The target is a DUF5678 domain-containing protein from Acidobacteriota.

Target sequence: MSAEALDSIKKQMAVLTKQEKFVLANYLLEQAKAEAETENGKNIEDDEAKRRQLEWLKTNREKYAGQYVALDGDKLVGHGATIREAHEQAKQNGVKSAFLVRVFAEETTVSAGL

Starting minibinder sequence: SSPYDRFLRRQARAYIEAVYKGKVSPEDAIRWYLNNALQLVSPERAIRHFIRFMRALRRRLAQ

Backbone model:
């Protein structure tokens, strides 16, 4: 991250409340701890995992439209009419940091307007 | 101009509506949305989406 990018982030954070800054800081620290425990050099694999997640959503849009889903990578670990239901199912499957998203019937998540 | 940016903006609207309707606590929605953003885009972009999300959430809840 460049010094210019960091400075831009600092200026934008001025609009956050103290509590919101605390939430952001704690989450960034947890991300940094996780990265320190793993080897660097997985950026390409991370991009492919994100593409697989979004491809799962595209492929399964009609089946889960209007629901929330919880994904662990490209694996479904919870779903339901509410985000809490999806989250609780993911916890029951041992996944604490599932990717929780709303599934839309017609909006493609990867449709580029470009 | 990533397709992930459009996805995150649409997810923000869904999370905000869920909070407004009392289906999820603001605290949980904030954490889960930030987690989504950090998984999909760079930390710099995720922070921008988070700030936009927080402003919109506060505005919606003030109604």
């Amino acid at each position: 991250m460049s010094a210019e990018a960091l400075d831009s982030i600092k200026k934008q954070m001025a609009v956050l409340t103290k509590q919101e800054k605390f939430v952001l800081a704690n989450y960034l620290l947890e991300q940094a701890k996780a990265e320190a425990e793993t080897e660097n050099g997985k950026n390409i694999e991370d991009d492919e995992a994100k593409r697989r997640q979004l491809e799962w959503l595209k492929t399964n849009r009609e089946k889960y439209a209007g629901q929330y889903v919880a994904l662990d990578g490209d694996k479904l670990v919870g779903h339901g009419a509410t985000i809490r239901e999806a989250h609780e199912q993911a916890k029951q499957n041992g996944v604490k940091s599932a990717f929780l998203v709303r599934v839309f019937a017609e909006e493609t998540t990867v449709s580029a307007g470009l | 101009s990533s397709p992930y940016d459009r996805f995150l903006r649409r997810q923000a609207r869904a999370y905000i509506e869920a909070v407004y309707k009392g289906k999820v606590s603001p605290e949980d929605a904030i954490r889960w949305y930030l987690n989504n953003a950090l998984q999909l885009v760079s930390p710099e972009r995720a922070i921008r989406h988070f700030i936009r999300f927080m402003r919109a959430l506060r505005r919606r809840l003030a109604q």

All structures are computed models of the binder with its target, and every binding outcome is a prediction drawn from them, not a measurement.

The first variant carries I30R, in the binder's second helix. The starting design has no reliable placement on the target, so I30 has no assignable contacts. The substitution is predicted to strengthen binding, and the variant becomes the current lead. R30 lies against target V23 and Y27, probably because its long side chain can reach across both while leaving its charged tip exposed.

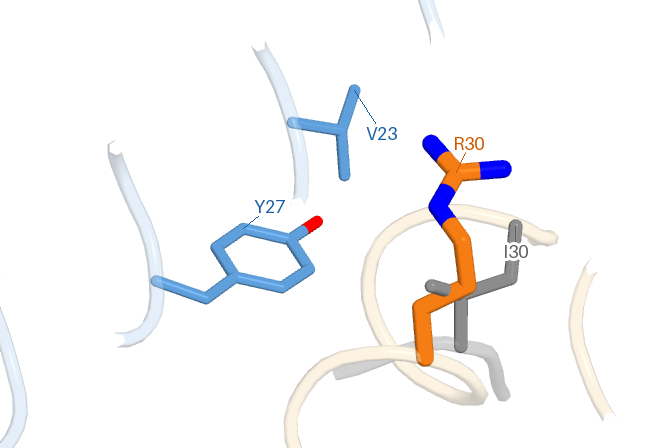
I30R beside target V23 and Y27, with the old side chain gray, the new one orange and target residues blue. The close-ups each come from a single predicted structure, whose polar contacts are dashed; only those that persist from model to model count as bonds in the text.

In L38F+I47F, the helix 2 leucine contacts target Q31 and the helix 3 isoleucine sits among target I9, L24 and L28. Predicted binding weakens greatly. The variant cannot be placed reliably, which may mean that one or both rings are too bulky for sites that suit aliphatic side chains.

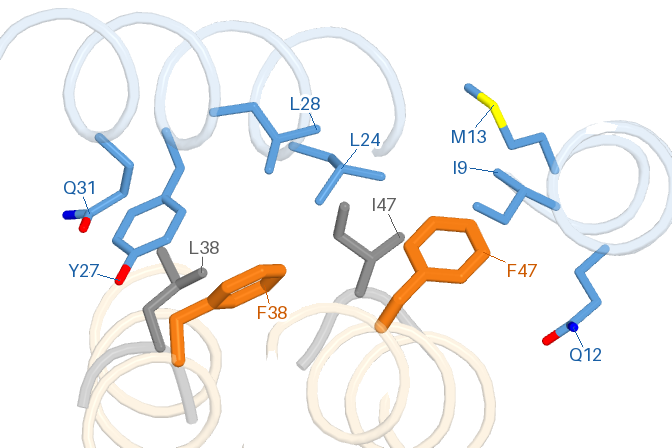
I47F and L38F with target I9, L24, L28 and Q31.

The next variant is R10F+Q11V+V24D+R55I. In helix 1, R10 rests on target F104, while Q11 contacts target V101 and R102 and hydrogen-bonds to the R102 backbone. Loop residue V24 grazes target I83, and R55 in helix 3 meets target V15. The set is predicted to weaken binding severely. No dependable pose remains, and although valine cannot reproduce the hydrogen bond of Q11, any of the four substitutions could contribute.

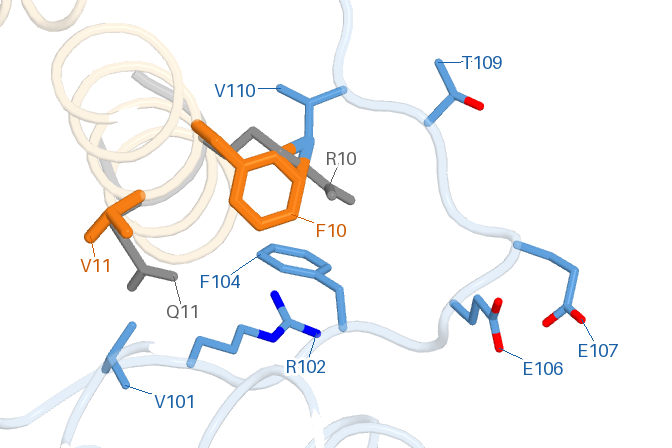
R10F and Q11V near target V101, R102 and F104.

P3Y+K23L+V24I+F50L involves all but the middle helix. P3 brushes target G113 and L114, K23 has no persistent partner, V24 grazes target I83, and F50 contacts target L24 and Y27. A large strengthening of binding is predicted, and this variant becomes the current lead. Y3 and L23 lightly touch target L54 and R84, respectively, I24 settles against target I83, and L50 keeps only target Y27. Binder I51 and M54 lose their respective contacts with target M13 and E20. These modest changes do not explain so large a gain, and no single substitution can be credited.

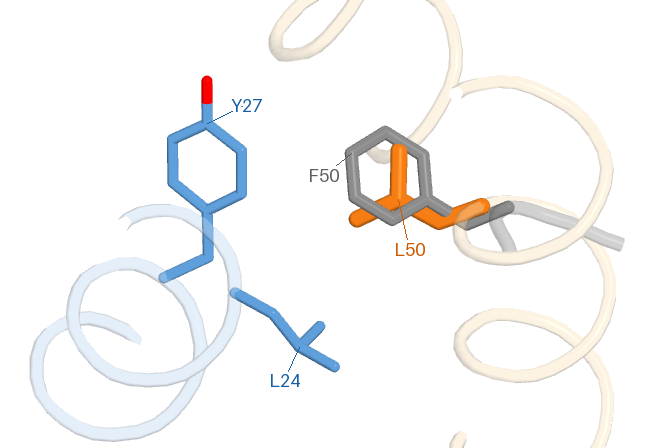
F50L beside target L24 and Y27.

In A18V+R30F, the helix 1 alanine lightly touches target Y68 and I83, while R30 lies on target V23 and Y27 and hydrogen-bonds to the latter. Predicted binding is essentially unchanged, and the current lead is kept. V18 contacts target Y68, F30 covers the same residues as the arginine, and binder M54 gains target V23. Covering this patch seems to matter more at position 30 than charge does, although V18 could be offsetting a loss.

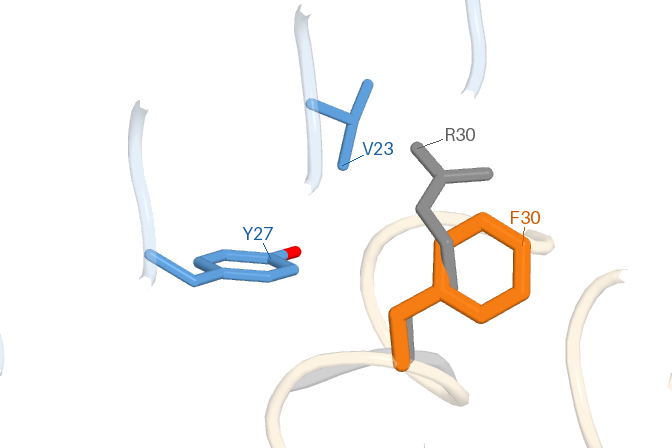
R30F beside target V23 and Y27.

N36E+M54P replaces a helix 2 asparagine that contacts target F99 and L100 and hydrogen-bonds to the L100 backbone, together with a helix 3 methionine lying on target L16. The pair is predicted to weaken binding drastically. The model finds no trustworthy arrangement, and either substitution could be responsible: glutamate brings a charge and no hydrogen-bond donor to the target strand, and proline tends to break helices.

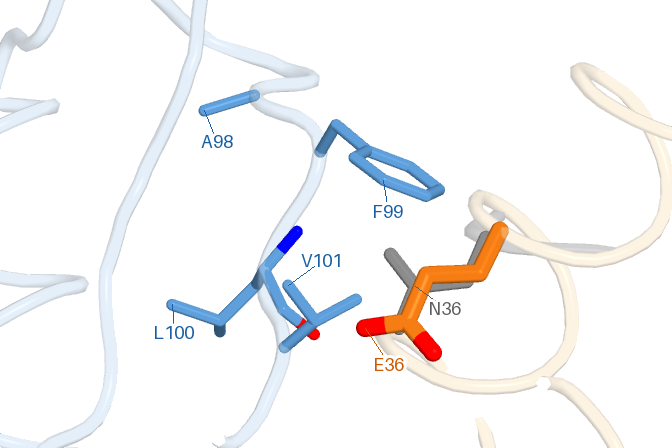
N36E, laid onto the earlier design's pose, with target A98, F99, L100 and V101.

R10S+A14S+E17A+I51L alters three helix 1 positions and one in helix 3. R10 and A14 meet target F104 and R102, respectively, E17 has no lasting contact, and I51 sits among target Q12, L16 and L24. Binding is predicted to be far weaker. With the placement now uncertain, the cause is unresolved, though serine would cover much less of target F104 and leucine may fit differently at position 51.

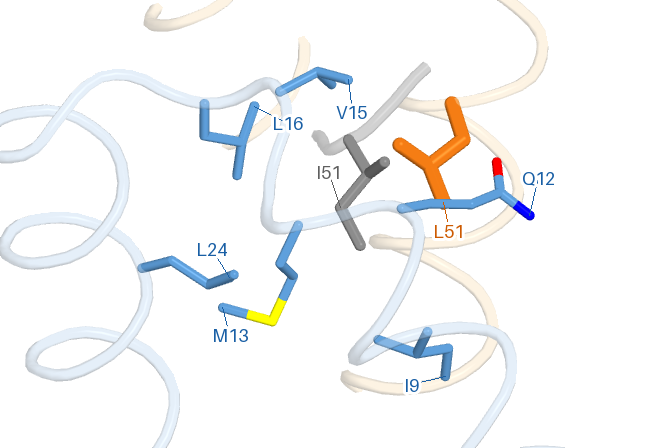
I51L among target Q12, L16, L24 and their neighbors.

Q39M changes a helix 2 glutamine that contacts target F99 and hydrogen-bonds to target Q53 and the backbone of target S97. This is predicted to weaken binding. M39 keeps the F99 contact but makes neither hydrogen bond; binder N35 also loses its contact and hydrogen bond with target S97, and binder L50 leaves target Y27. The amide probably secures a polar network that a nonpolar side chain of similar size cannot support.

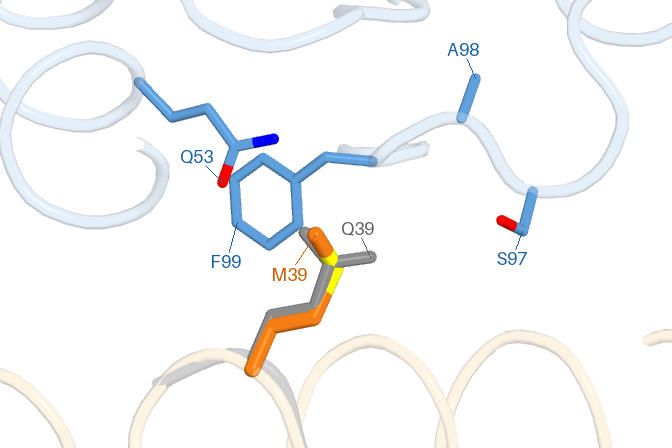
Q39M with target Q53, S97, A98 and F99.

R58G lies late in helix 3, where the arginine contacts target T17, forms a salt bridge with target E20 and hydrogen-bonds to the backbone of target V15. The prediction is weaker binding. G58 has no steady partner, and the binder shifts: its R30 and L34 move from target Y27 to E20, with R30 taking over the salt bridge, and its R31 loses a salt bridge to target E30. Glycine may loosen the helix as well as removing contacts, so the loss need not reflect charge alone.

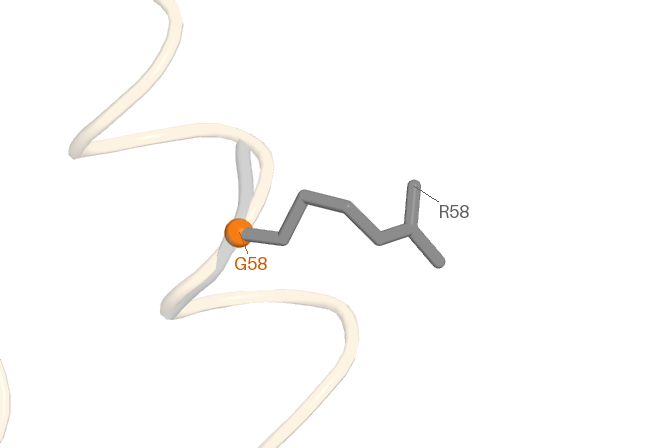
R58G with the old binder laid onto the new pose; no target residue is close enough to be drawn.

R30Y+R31F exchanges adjacent helix 2 arginines. R30 contacts target V23 and hydrogen-bonds to target Y27, while R31 leans on the same tyrosine and pairs with target E30. Together the substitutions are predicted to weaken binding sharply. Y30 keeps both neighbors without the hydrogen bond, but F31 only skims target Y27 and S97. Binder L23 gains a backbone hydrogen bond to target R84, while binder D28, N35 and L40 lose interactions with target R84, S97 and K50, respectively. Since a ring was tolerated at position 30 earlier, R31F is the likelier cause, though it is not tested alone.

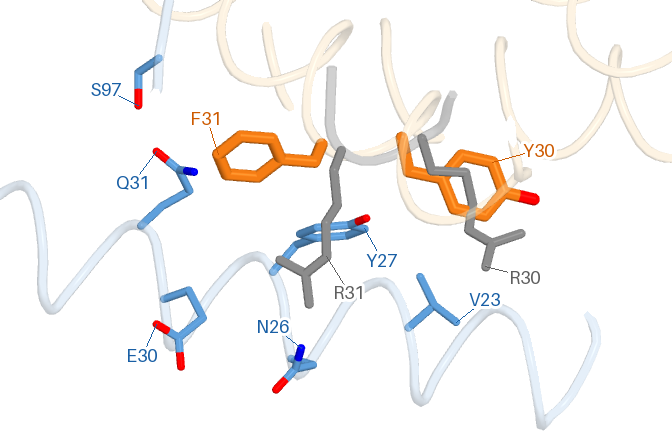
R31F and R30Y near target V23, Y27, E30 and S97.

The next variant is L23E+W32L+L50F+R58E. L23 grazes target R84, W32 in helix 2 spans target I83, H87 and L100, L50 meets target Y27, and R58 engages target V15, T17 and E20. The prediction shows no appreciable change in binding, so the current lead stays. L32 keeps only target H87, F50 and E58 have no steady contacts, and the salt bridges of binder D28 and R31 disappear. However, E23 contacts target T82 and makes a backbone hydrogen bond to target R84, and the backbones of binder G22 and A14 bond to target R84 and Y68, respectively. These gains may offset the losses; either way, W32 and R58 appear replaceable in this combination.

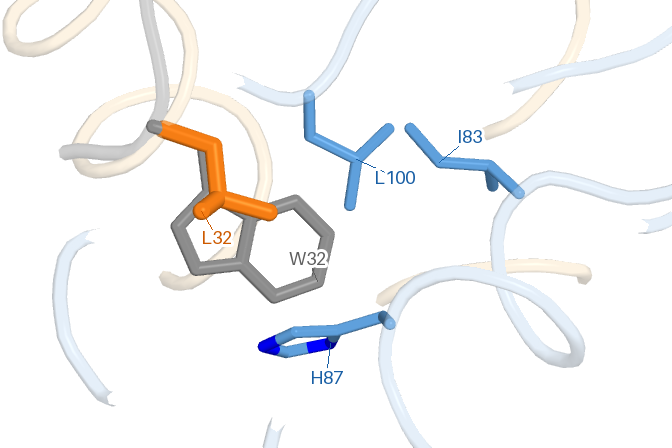
W32L with target I83, H87 and L100.

In Q11K+E17K+L34M+L40V, Q11 contacts target V101 and bonds to the backbone of target R102, and E17 has no regular partner. In helix 2, L34 rests on target Y27, while L40 contacts target K50, L54 and F99 and hydrogen-bonds to K50 through its backbone. Much weaker binding is predicted. No credible pose emerges; a lysine beside target R102 and a shorter, helix-disfavoring valine at position 40 are both plausible causes.

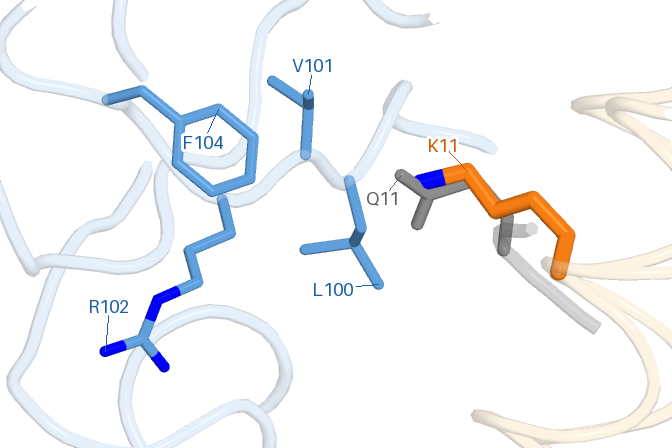
Q11K near target L100, V101, R102 and F104.

R48K+L50M makes two conservative substitutions in helix 3. R48 hydrogen-bonds to target S8 and contacts target Q12, and L50 lies against target Y27. The variant is predicted to weaken binding. K48 keeps both interactions and adds target I9, while M50 adds target L24. Binder M54 trades target L16 for E20 and V23, binder I51 gains target M13, and binder N35 loses its packing against target S97. The contacts offer no clear explanation, and added ones evidently need not improve the prediction.

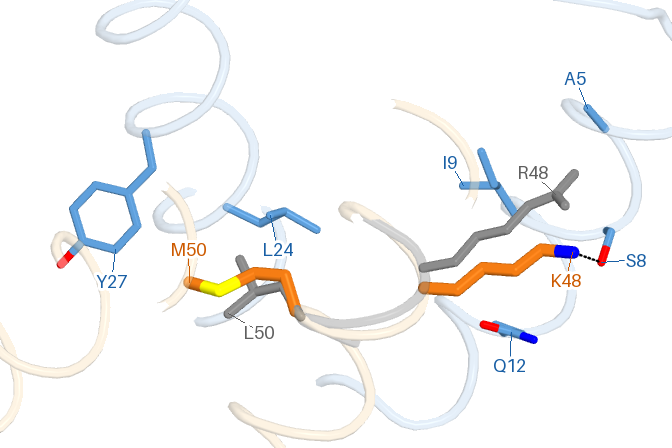
R48K and L50M with target S8, I9, Q12, L24 and Y27.

F7M+E44S replaces a helix 1 phenylalanine nestled among target L57, F99 and V101, and a helix 3 glutamate touching target A5. Predicted binding weakens substantially. M7 retains only target F99, S44 touches target M1, and binder R48 gains target I9. Poorer filling of the hydrophobic patch at position 7 is a likely contributor, but the serine may share the cost.

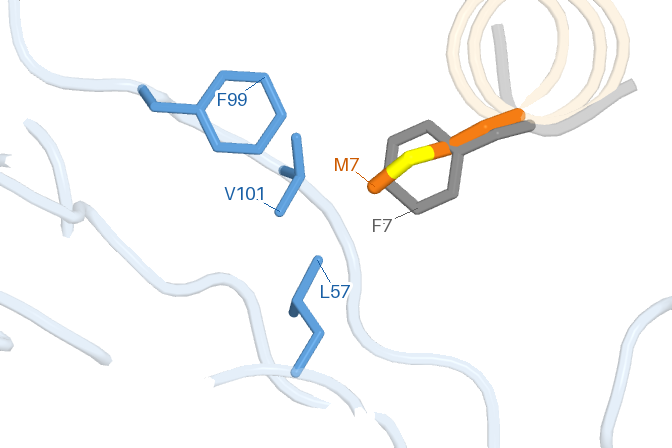
F7M with target L57, F99 and V101.

E44K, on its own, reverses the charge of the residue touching target A5. It is predicted to weaken binding. The binder shifts, and the K44 backbone hydrogen-bonds to target Q12. Binder L38 and I51 gain target Y27 and V15, respectively, but binder R30 and L34 leave target Y27 and the salt bridge from binder R31 to target E30 breaks. Glutamate had no salt bridge to the target here, so its role may be indirect, perhaps in stabilizing the start of helix 3.

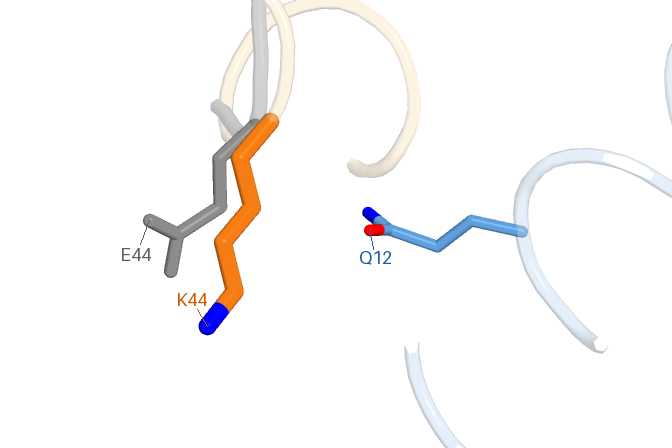
E44K near target Q12, with the old binder laid onto the new pose.

In A14V+I24V, the helix 1 alanine contacts target R102 and the loop isoleucine contacts target I83. The pair is predicted to strengthen binding and becomes the current lead. V14 reaches target Y68 and F104 as well as R102, whereas V24 has no steady contact and binder Q11 no longer packs against R102, although it keeps its hydrogen bond. Better filling of the space between the aromatic residues by V14 is the likely reason, though the two substitutions are not separated.

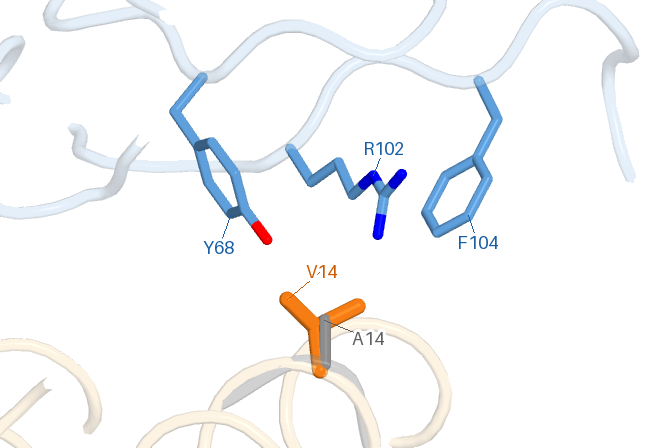
A14V with target Y68, R102 and F104.

This last variant is the best overall. It differs from the start by P3Y+A14V+K23L+I30R+F50L, has a confidently modeled interface and is predicted to bind far more strongly.

Final sequence: SSYYDRFLRRQARVYIEAVYKGLVSPEDARRWYLNNALQLVSPERAIRHLIRFMRALRRRLAQ

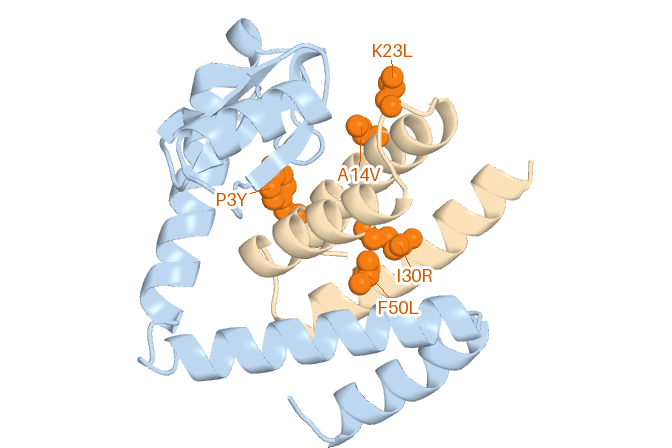
The final complex, with the target pale blue, the binder pale orange and side chains that differ from the start shown as orange spheres.

Against this target, the predictions favor a binder that combines fitted hydrophobic side chains with amides along the target backbone from S97 to R102. Binder helix 1 benefits from an aromatic residue at position 7 against target L57, F99 and V101, and probably from a small branched one at 14 between target Y68 and F104, with R10 alongside. Binder Q11, N35, N36 and Q39 supply the backbone hydrogen bonds, and the evidence for keeping an amide is most direct at 39.

Around target V23 and Y27, the models favor a long or aromatic side chain at binder position 30, with arginine at 31 to reach target E30. Aliphatic side chains at binder positions 40, 47 and 51 suit the target's hydrophobic surfaces, at L54 and F99 for the first and along I9, L16, L24 and L28 for the other two. Glutamate is preferred at 44, and arginine at 58 pairs with target E20 but appears replaceable in some combinations.

The predictions disfavor methionine at binder position 39, lysine at 44 and glycine at 58. On evidence from combined substitutions only, they also argue against proline in helix 3, added rings at 31, 38 or 47, removal of the ring at 7, and loss of the amides at 11 and 36.